# Antibody substitutions against a PH domain of human ARAP2

The target is a PH domain of human Arf-GAP with Rho-GAP domain, ANK repeat and PH domain-containing protein 2 (ARAP2).

Target sequence: GSIKEGILKIKEEPSKILSGNKFQDRYFVLRDGFLFLYKDVKSSKHDKMFSLSSMKFYRGVKKKMKPPTSWGLTAYSEKHHWHLCCDSSRTQTEWMTSIFIAQH

Starting antibody Fv, numbered sequentially along each chain: VH: QVQLVQSGAEVKKPGASVKVSCKASGYTFEDYEINWVRQAPRQGLEWMGMIFLLAAPARYAQKFKDRVTMTRDTSTSTVYMELSSLRSEDTAVYYCARDNGEIIFPQLLAYWGQGTLVTVSS VL: DIVMTQTPLSLSVTPGQPASISCRSSESLLIGVDDNFLYWYLHKPGQPPQLLIYLASDRASGVPDRFSGSGSGTDFTLKISRVEAEDVGVYYCMQTLNQRATFGGGTKVEIK

Computed backbone of the complex, before any changes:
């Protein structure tokens, strides 16, 4: 079952047609060692799926990315760098903790 | 204002254990990780591990993984580091430290406790 | 664990002169295009360590611009353009790749 889910504001690097150069809302689901990306909470199919074993997560988003909140996460994978913003320090910590547990 | 206040100095014999406390104030305790770093006399800084405080998972440096345990008590906003099977080489000042939690990347040890001297001698 | 090697072990510097400290990692600290997970701290006696530089080259808030960091991959440098009396202490590089931190051995900077 799902360990964690919710809407986060995301900017992707390198910039892809879908993401553009601004933060956009997307729905994320963490389950079964994978992170799933949906366009919104109503979507029945994910747009992207990533194995957590191939990702590294770090608290924070660089100022040059112009994050819309102070509570960000940066995710690195082989081909994608994601900048994620939460609406509070609690939500940021909940995501970091859930990811840490899922990866270890 | 963020504060980390540690327990007082301790003297231990080889083979014993020590449990150092770190009481946090000035922020929401569970929202930020705590790291432990030590410094032996005439030596450099050495990272020992870190603990997330929301659900208390921890990650330890390989050197200490078999001897260190990090825990927390949410009701007192206190983190503990316990080091077992002490040796003279474990004589050091032990620090707790918190990451900044802002947009700067992780394990920025921005806020530090005052340090706790642990002396291991026969 | 990633090994961090600093040189020199100590520097004795005339006030107002430059200083340069080298840090080498056993593995590349570069992730993506330009993110090097390398940090510099100053540890003065009687005080906790103070962050100077994050991500190899960015100064922390309140740090004077006479401090600069550079380098990428495995080789990094901290420079102090004009050493002042308040800069005395032991400087450490630190990496945080894979959420496992390691420090360099330290470089003691003294005023001559």
């Amino acid at each position: 079952g799902s360990i964690k889910e919710g809407i986060l504001k995301i900017k992707e690097e390198p910039s892809k047609i879908l993401s553009g150069n601004k933060f956009q809302d997307r729905y994320f689901v963490l389950r079964d060692g994978f992170l799933f990306l949906y366009k919104d909470v109503k979507s029945s199919k994910h747009d992207k799926m990533f194995s957590l074993s191939s990702m590294k997560f770090y608290r924070g988003v660089k100022k040059k990315m112009k994050p819309p909140t102070s509570w960000g996460l940066t995710a690195y994978s082989e081909k994608h760098h994601w900048h994620l913003c939460c609406d509070s320090s609690r939500t940021q910590t909940e995501w970091m903790t859930s990811i840490f547990i899922a990866q270890h | 204002q963020v504060q980390l206040v540690q327990s007082g100095a301790e003297v231990k014999k080889p083979g014993a254990s020590v449990k150092v406390s770190c009481k946090a104030s000035g922020y929401t305790f569970e929202d930020y990780e705590i790291n432990w770093v030590r410094q032996a006399p005439r030596q450099g800084l050495e990272w020992m591990g870190m603990i997330f405080l929301l659900a208390a998972p921890a990650r330890y440096a390989q050197k200490f993984k078999d001897r260190v345990t990090m825990t927390r008590d949410t009701s007192t906003s206190t983190v503990y580091m316990e080091l077992s099977s002490l040796r003279s080489e474990d004589t050091a000042v032990y620090y707790c430290a918190r990451d900044n939690g802002e947009i700067i990347f992780p394990q920025l040890l921005a806020y530090w406790g005052q340090g706790t001297l642990v002396t291991v001698s026969s | 664990d990633i090994v961090m090697t600093q040189t020199p072990l100590s520097l004795s510097v005339t006030p107002g002169q430059p200083a340069s400290i080298s840090c080498r990692s056993s593995e590349s600290l570069l992730i993506g295009v330009d993110d090097n997970f390398l940090y510099w701290y100053l540890h003065k006696p009687g005080q906790p360590p103070q962050l100077l530089i994050y991500l190899a080259s960015d100064r922390a808030s309140g740090v004077p611009d006479r401090f600069s960091g550079s380098g990428s991959g495995t080789d990094f440098t901290l420079k102090i353009s004009r050493v002042e009396a308040e800069d005395v202490g032991v400087y450490y590089c630190m990496q945080t790749l894979n959420q496992r931190a390691t420090f360099g051995g330290g470089t003691k900077v003294e005023i001559k």

All structures and outcomes described here are computed predictions, and none has been tested experimentally.

## The loops facing target Tyr58, Arg59 and their surroundings

The first variant combines H:Glu33Gln, H:Ile104Glu and L:Leu97Phe (H: and L: mark the heavy and light chains; target residues have no prefix). In the starting design, H:Glu33 in CDR-H1 forms a salt bridge with Arg59, while H:Ile104 in CDR-H3 and L:Leu97 in CDR-L3 only graze Gly60 and Tyr58, respectively. Predicted affinity decreases sharply. The antibody cannot be placed reliably, so the contacts do not reveal which substitution is responsible.

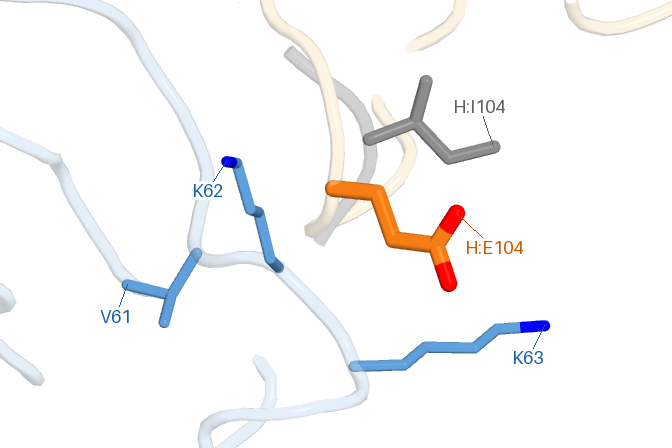
H:Ile104Glu near target Val61, Lys62 and Lys63, with the old side chain in gray, the new one in orange and target residues in blue. Only one of the repeated predictions is pictured each time, with dashes for its possible hydrogen bonds; only those that persist from model to model count as bonds in the text.

H:Asp31Glu and H:Phe105Ser alter two well-connected residues of the starting design. H:Asp31 hydrogen bonds to Arg59, Ser89 and Thr93 and pairs with Arg90, and H:Phe105 lies against Gly60, Val61, Lys62, Thr74 and Tyr76. The pair is predicted to be deleterious, and its binding mode is uncertain. Losing the broad aromatic surface is a plausible cause, although the longer acid may contribute.

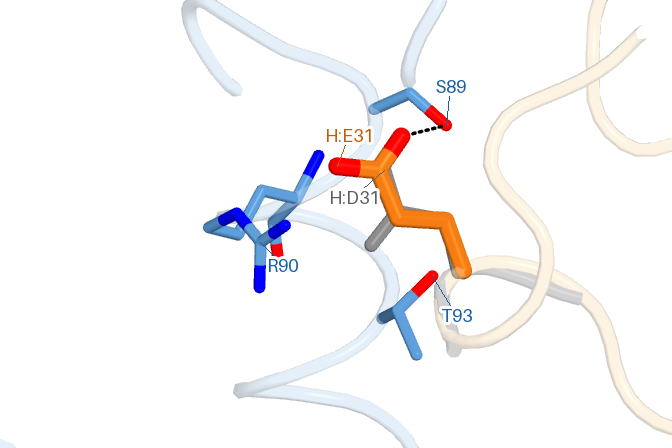
H:Asp31Glu with target Ser89, Arg90 and Thr93.

The next variant joins H:Ile103Thr, at a residue resting on Ser70, with L:Phe37Pro, at a CDR-L1 ring contacting Tyr58 and Tyr76. It scores far below the starting design and yields no dependable pose. Proline both removes aromatic packing and constrains the backbone, but its effect cannot be separated from that of the threonine.

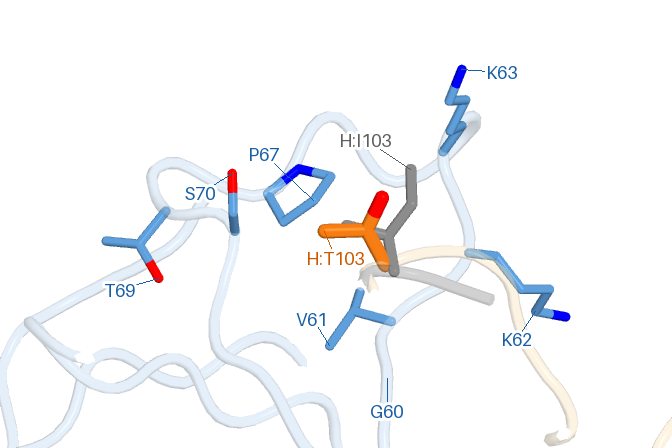
H:Ile103Thr with target Gly60 to Lys63, Pro67, Thr69 and Ser70.

## CDR-H2 along the terminal helix, and CDR-L1 at target Lys62

H:Ala55His, H:Pro57Trp and L:Asp35Tyr each introduce an aromatic ring. H:Ala55 brushes Thr97 and Ile101, H:Pro57 sits against both of these and Phe100, and L:Asp35 pairs with Lys62 and hydrogen bonds to Tyr76. The modelled interface deteriorates greatly. The resulting pose is unreliable; crowding at the helix and the loss of a charge pair are both possible explanations.

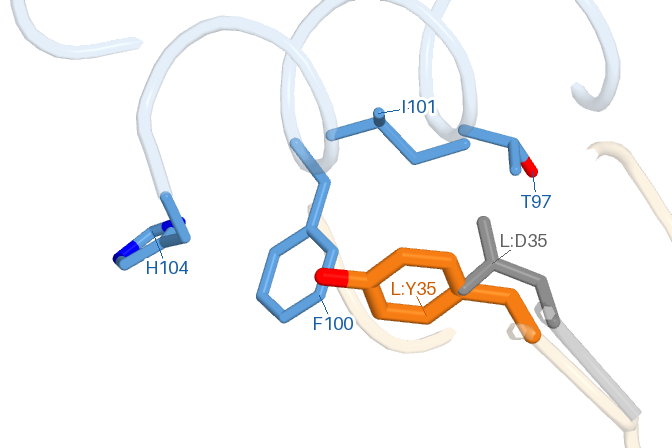
L:Asp35Tyr, with the old binder overlaid on the new pose and target Thr97, Phe100, Ile101 and His104 drawn.

H:Arg59Asn shortens a CDR-H2 residue that touches Phe100 and hydrogen bonds to His104. The substitution is predicted to be neutral, and the starting design remains the current lead. Asparagine keeps the Phe100 contact but not the bond to His104, which appears dispensable or is offset by a new salt bridge between H:Asp99 and target Arg59.

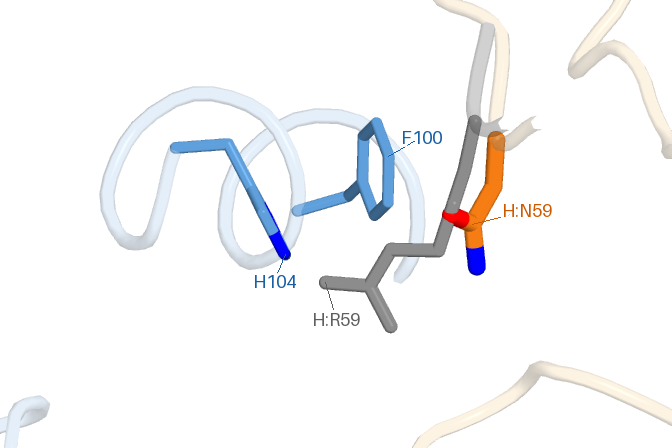
H:Arg59Asn beside target Phe100 and His104.

## CDR-H3, CDR-L1 and the interface rim

H:Pro106Gly removes a CDR-H3 ring that leans on target Arg59. The variant comes out behind in the prediction, with no well-defined pose. Because this substitution stands alone, the position probably needs a side chain for packing, or a backbone less flexible than that of glycine.

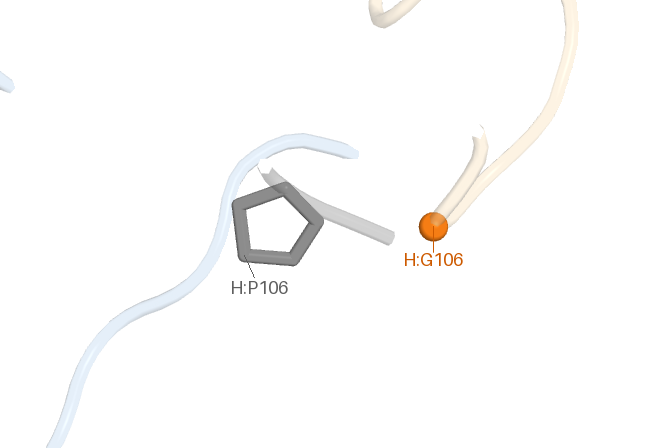
H:Pro106Gly, with the old binder overlaid on the new pose and no target residue near enough to draw.

H:Asp99Ala and H:Leu108Pro change two CDR-H3 residues without persistent target contacts, and the accompanying L:Ile31Leu changes a CDR-L1 residue lying against Tyr58 and Tyr76. Predicted affinity increases, and this variant becomes the current lead. L:Leu31 retains both tyrosines and also reaches Lys56, while L:Val33 and L:Asp35 engage His81, although a few heavy-chain contacts lapse. A better CDR-L1 fit may explain the gain, but so may a reshaped CDR-H3.

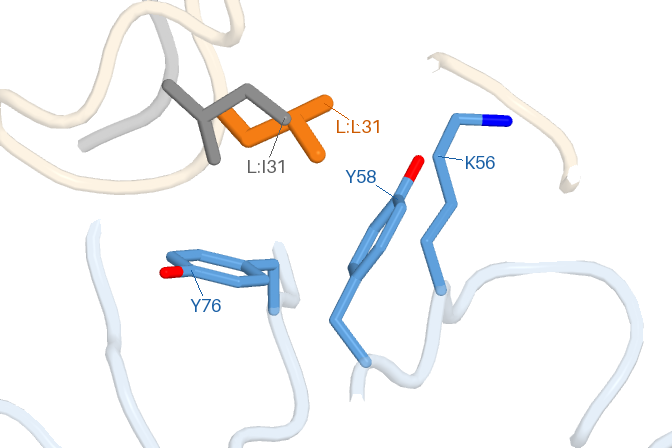
L:Ile31Leu against target Lys56, Tyr58 and Tyr76.

On this new background, H:Thr28Glu places an acid at a CDR-H1 position that only skims Arg90. Predicted affinity is essentially unchanged, and the substitution is not retained. The glutamate finds no stable partner, suggesting that mere proximity to a positive charge is insufficient.

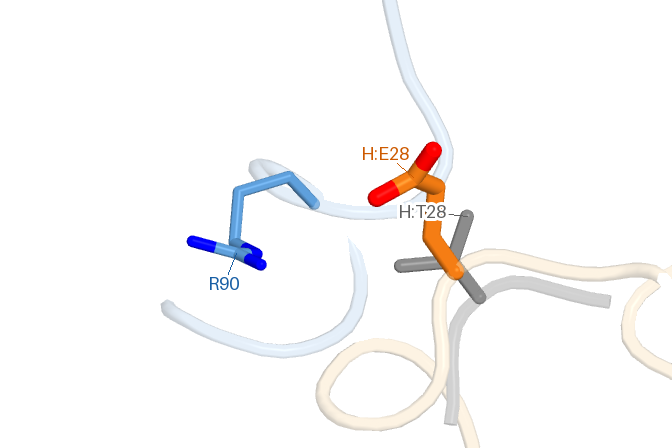
H:Thr28Glu near target Arg90.

H:Ile103Glu and H:Ile104Gly replace adjacent hydrophobic residues in CDR-H3. In the current lead, H:Ile103 lightly touches Val61 and Ser70, whereas H:Ile104 shares a backbone hydrogen bond with Lys62 and rests on Lys63. The modelled interface improves, and both substitutions are carried forward. The new residues make only marginal contacts, H:Glu103 with Lys63 and H:Gly104 with Gly60, Val61 and Lys63. Elsewhere, H:Met50 gains Phe100 and H:Asp31 loses its salt bridge to Arg90. An acid may suit this lysine-rich stretch, but the contacts do not clearly explain the gain.

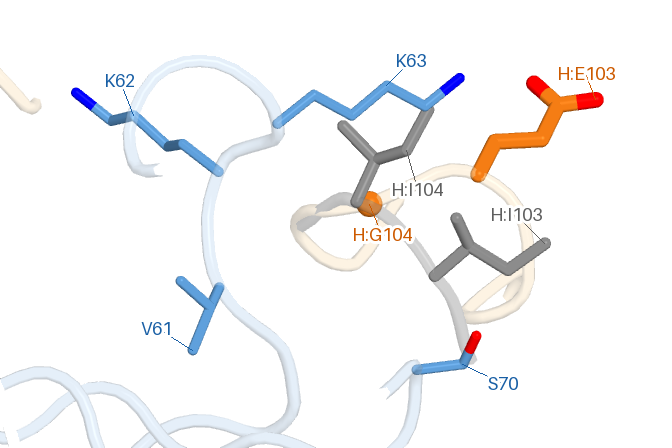
H:Ile104Gly and H:Ile103Glu with target Val61, Lys62, Lys63 and Ser70.

## The helix from target Ser89 to Ile101 and the neighbouring strands

H:Ala55Lys puts a long cationic side chain where alanine just reaches Thr97. The variant scores level with the current lead and is set aside. The lysine makes no lasting target contact and may simply point into solvent.

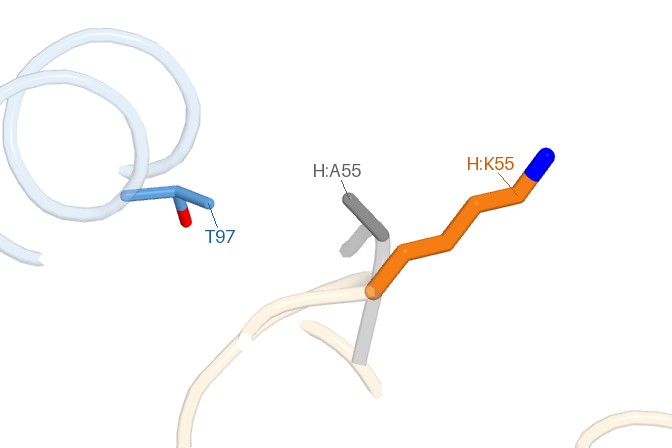
H:Ala55Lys near target Thr97.

H:Asp31Gln, H:Met50Tyr and L:Gln99Phe span three loops. H:Asp31 hydrogen bonds to Ser89 and, through its backbone, to Arg59; H:Met50 and L:Gln99 both touch Phe100, and the latter also bonds to the Phe57 backbone. Predicted affinity decreases. H:Gln31 and H:Tyr50 preserve their predecessors' contacts, whereas L:Phe99 exchanges the hydrogen bond for packing against Phe57 and Tyr58. That exchange may be costly, as may the accompanying loss of the H:Glu30 and H:Glu33 salt bridges.

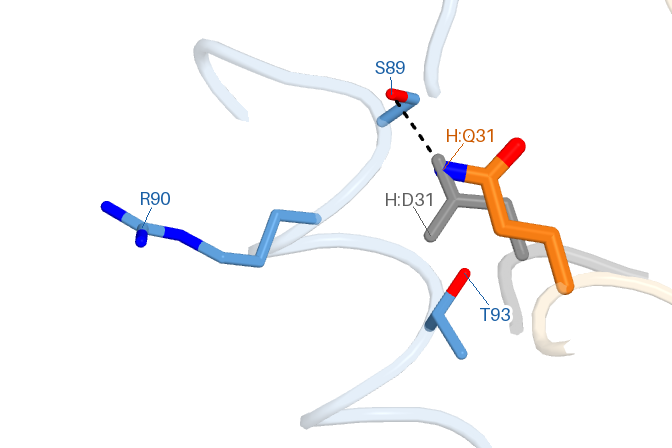
H:Asp31Gln with target Ser89, Arg90 and Thr93.

Another variant carries H:Pro57Gln, H:Pro106Tyr and L:Leu31Val. H:Pro57 covers Thr97, Phe100 and Ile101, H:Pro106 meets Arg59, and L:Leu31 spans Lys56, Tyr58 and Tyr76. The combination is predicted to be neutral, leaving the current lead in place. H:Gln57 loses Thr97 and L:Val31 loses Tyr58, but H:Tyr106 stays against Arg59 and adds a backbone hydrogen bond to it. These gains and losses may cancel.

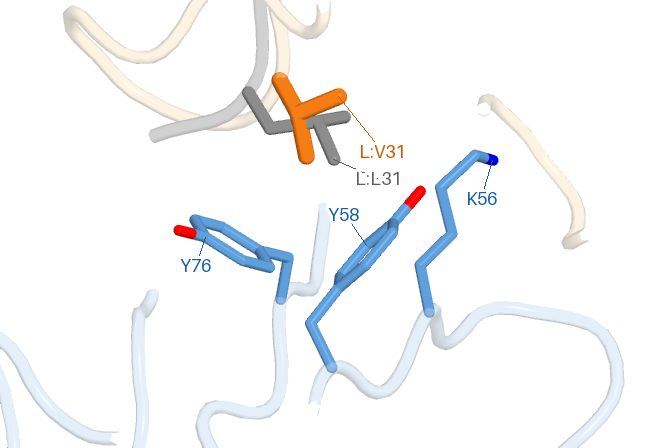
L:Leu31Val with target Lys56, Tyr58 and Tyr76.

H:Asp31Trp, H:Phe52Met and H:Gly104Val replace, in turn, the acid bonded to Ser89, a CDR-H2 ring on Met96 and Phe100, and the glycine grazing Gly60, Val61 and Lys63. This variant comes out far behind in the prediction. H:Trp31 lies across Ser89, Arg90 and Thr93, H:Met52 adds Thr97, and H:Val104 remains peripheral. The salt bridge from H:Glu30 to Arg90 disappears, perhaps disturbed by the bulky indole, although no single substitution can be blamed.

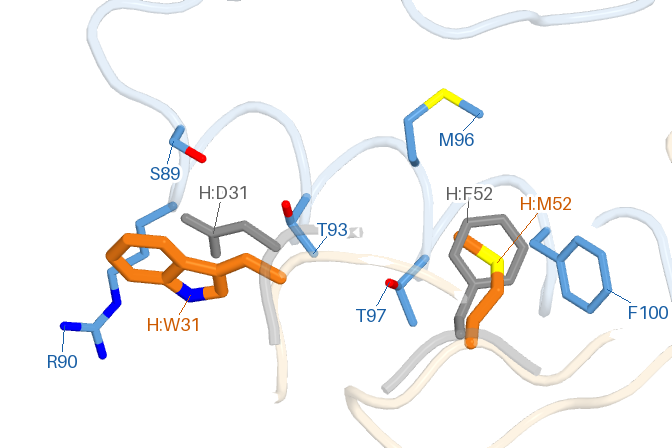
H:Asp31Trp and H:Phe52Met with target Ser89, Arg90, Thr93, Met96, Thr97 and Phe100.

H:Glu30Ser, made alone, replaces the CDR-H1 acid that pairs with Arg90. It is predicted to be deleterious. Serine only brushes Thr93, and new helix contacts from H:Leu54 and H:Ala56 come with lost packing elsewhere. The simplest inference is that the charge pair helps to seat the heavy chain on the helix.

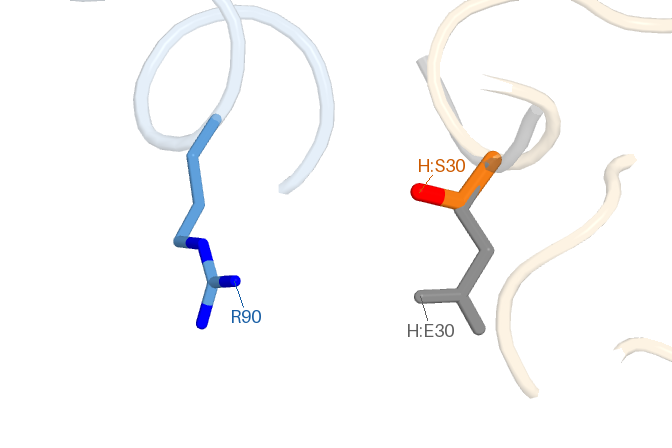
H:Glu30Ser beside target Arg90.

## CDR-H2, CDR-H3 and CDR-L3 between target Phe100 and Lys63

H:Phe52Leu exchanges the ring contacting Met96 and Phe100 for a smaller aliphatic side chain. The variant scores above the current lead and replaces it. Leucine keeps only Phe100, and H:Glu33 loses its salt bridge to Arg59, so the contacts do not account for the gain. Leucine may simply fit the helix surface with less strain.

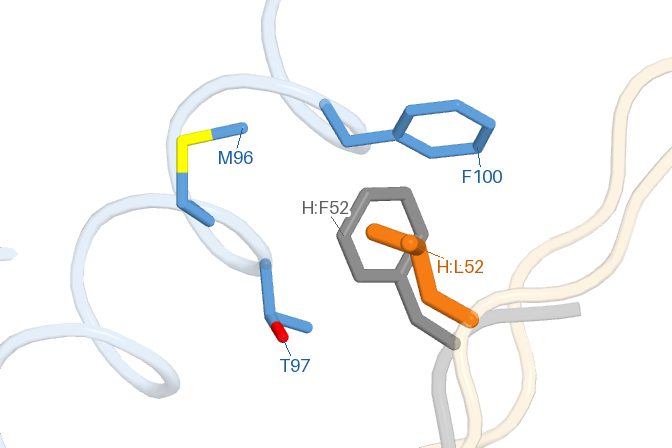
H:Phe52Leu with target Met96, Thr97 and Phe100.

H:Gly104Lys, L:Leu97Gln and L:Gln99Val are then made together. H:Gly104 lies loosely by Gly60, Val61 and Lys63, and L:Leu97 by Lys56 and Tyr58, while L:Gln99 bonds to the Phe57 backbone and touches Phe100. The prediction is about even, and none is kept. L:Gln97 gains hydrogen bonds to Lys56 and Tyr58, but L:Asn98 loses its bond to Lys56, and L:Val99 and H:Lys104 scarcely reach the target. Polar contacts appear to be redistributed without net benefit.

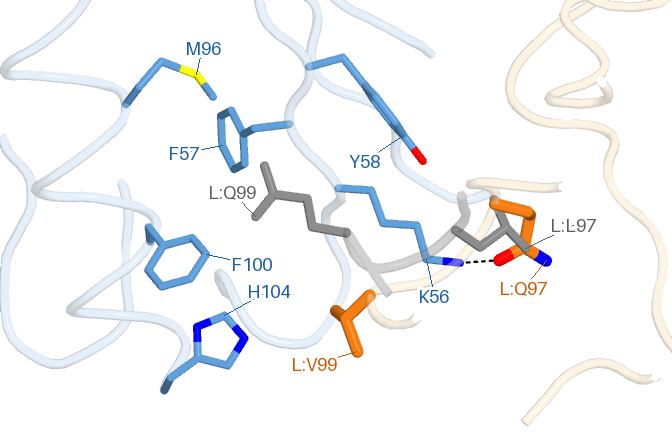
L:Leu97Gln and L:Gln99Val with target Lys56, Phe57, Tyr58, Met96, Phe100 and His104.

H:Leu52Phe restores the ring at a position touching Phe100, and H:Glu103Asp shortens an acid that, in the current lead, forms a salt bridge with Lys63. The modelled interface deteriorates. Both new residues keep those partners, but H:Pro57 loses Thr97, Phe100 and Ile101. This agrees with the earlier preference for leucine, though the shorter acid may share responsibility.

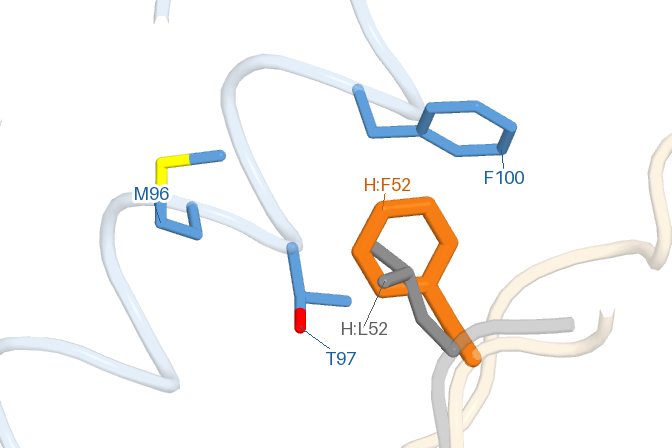
H:Leu52Phe with target Met96, Thr97 and Phe100.

## The interface as a whole

The best design overall carries H:Phe52Leu, H:Asp99Ala, H:Ile103Glu, H:Ile104Gly, H:Leu108Pro and L:Ile31Leu. It comes out far ahead of the starting design in the prediction, and its interface is modelled with confidence.

Final sequence: VH: QVQLVQSGAEVKKPGASVKVSCKASGYTFEDYEINWVRQAPRQGLEWMGMILLLAAPARYAQKFKDRVTMTRDTSTSTVYMELSSLRSEDTAVYYCARANGEEGFPQPLAYWGQGTLVTVSS VL: DIVMTQTPLSLSVTPGQPASISCRSSESLLLGVDDNFLYWYLHKPGQPPQLLIYLASDRASGVPDRFSGSGSGTDFTLKISRVEAEDVGVYYCMQTLNQRATFGGGTKVEIK

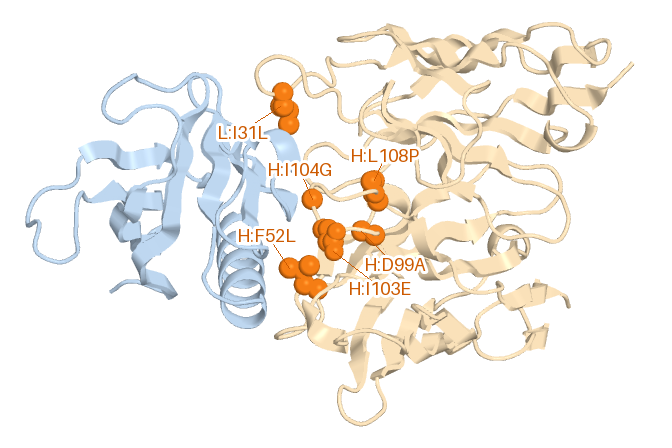
The final complex, with the target in pale blue, the binder in pale orange and side chains that differ from the start as orange spheres.

The predictions favor a binder that combines hydrophobic packing with well-placed acids. The acids are H:Glu30 opposite Arg90, H:Glu103 opposite Lys63 and L:Asp35 opposite Lys62, although only the first is supported by a single substitution. Not every charge counts: an acid at H:28 adds nothing, and the best design lacks the original salt bridges of H:Asp31 and H:Glu33.

Around target Phe100, the favored surface comprises H:Met50, H:Leu52 and H:Pro57, with leucine preferred to phenylalanine at H:52. Target Tyr58 and Tyr76 are covered by aliphatic L:Leu31 and aromatic L:Phe37, with the ring of H:Phe105 alongside Tyr58. A side chain at H:106, whether proline or tyrosine, packs against target Arg59. Polar H:Asp31, L:Asn98 and L:Gln99 supply hydrogen bonds to Thr93, Lys56 and the Phe57 backbone, respectively.

The predictions argue most directly against serine at H:30 and glycine at H:106. With less certainty, because the substitutions come in groups, they also disfavor removing the rings at H:105 and L:37 or introducing large aromatics at H:31, H:57 and L:35.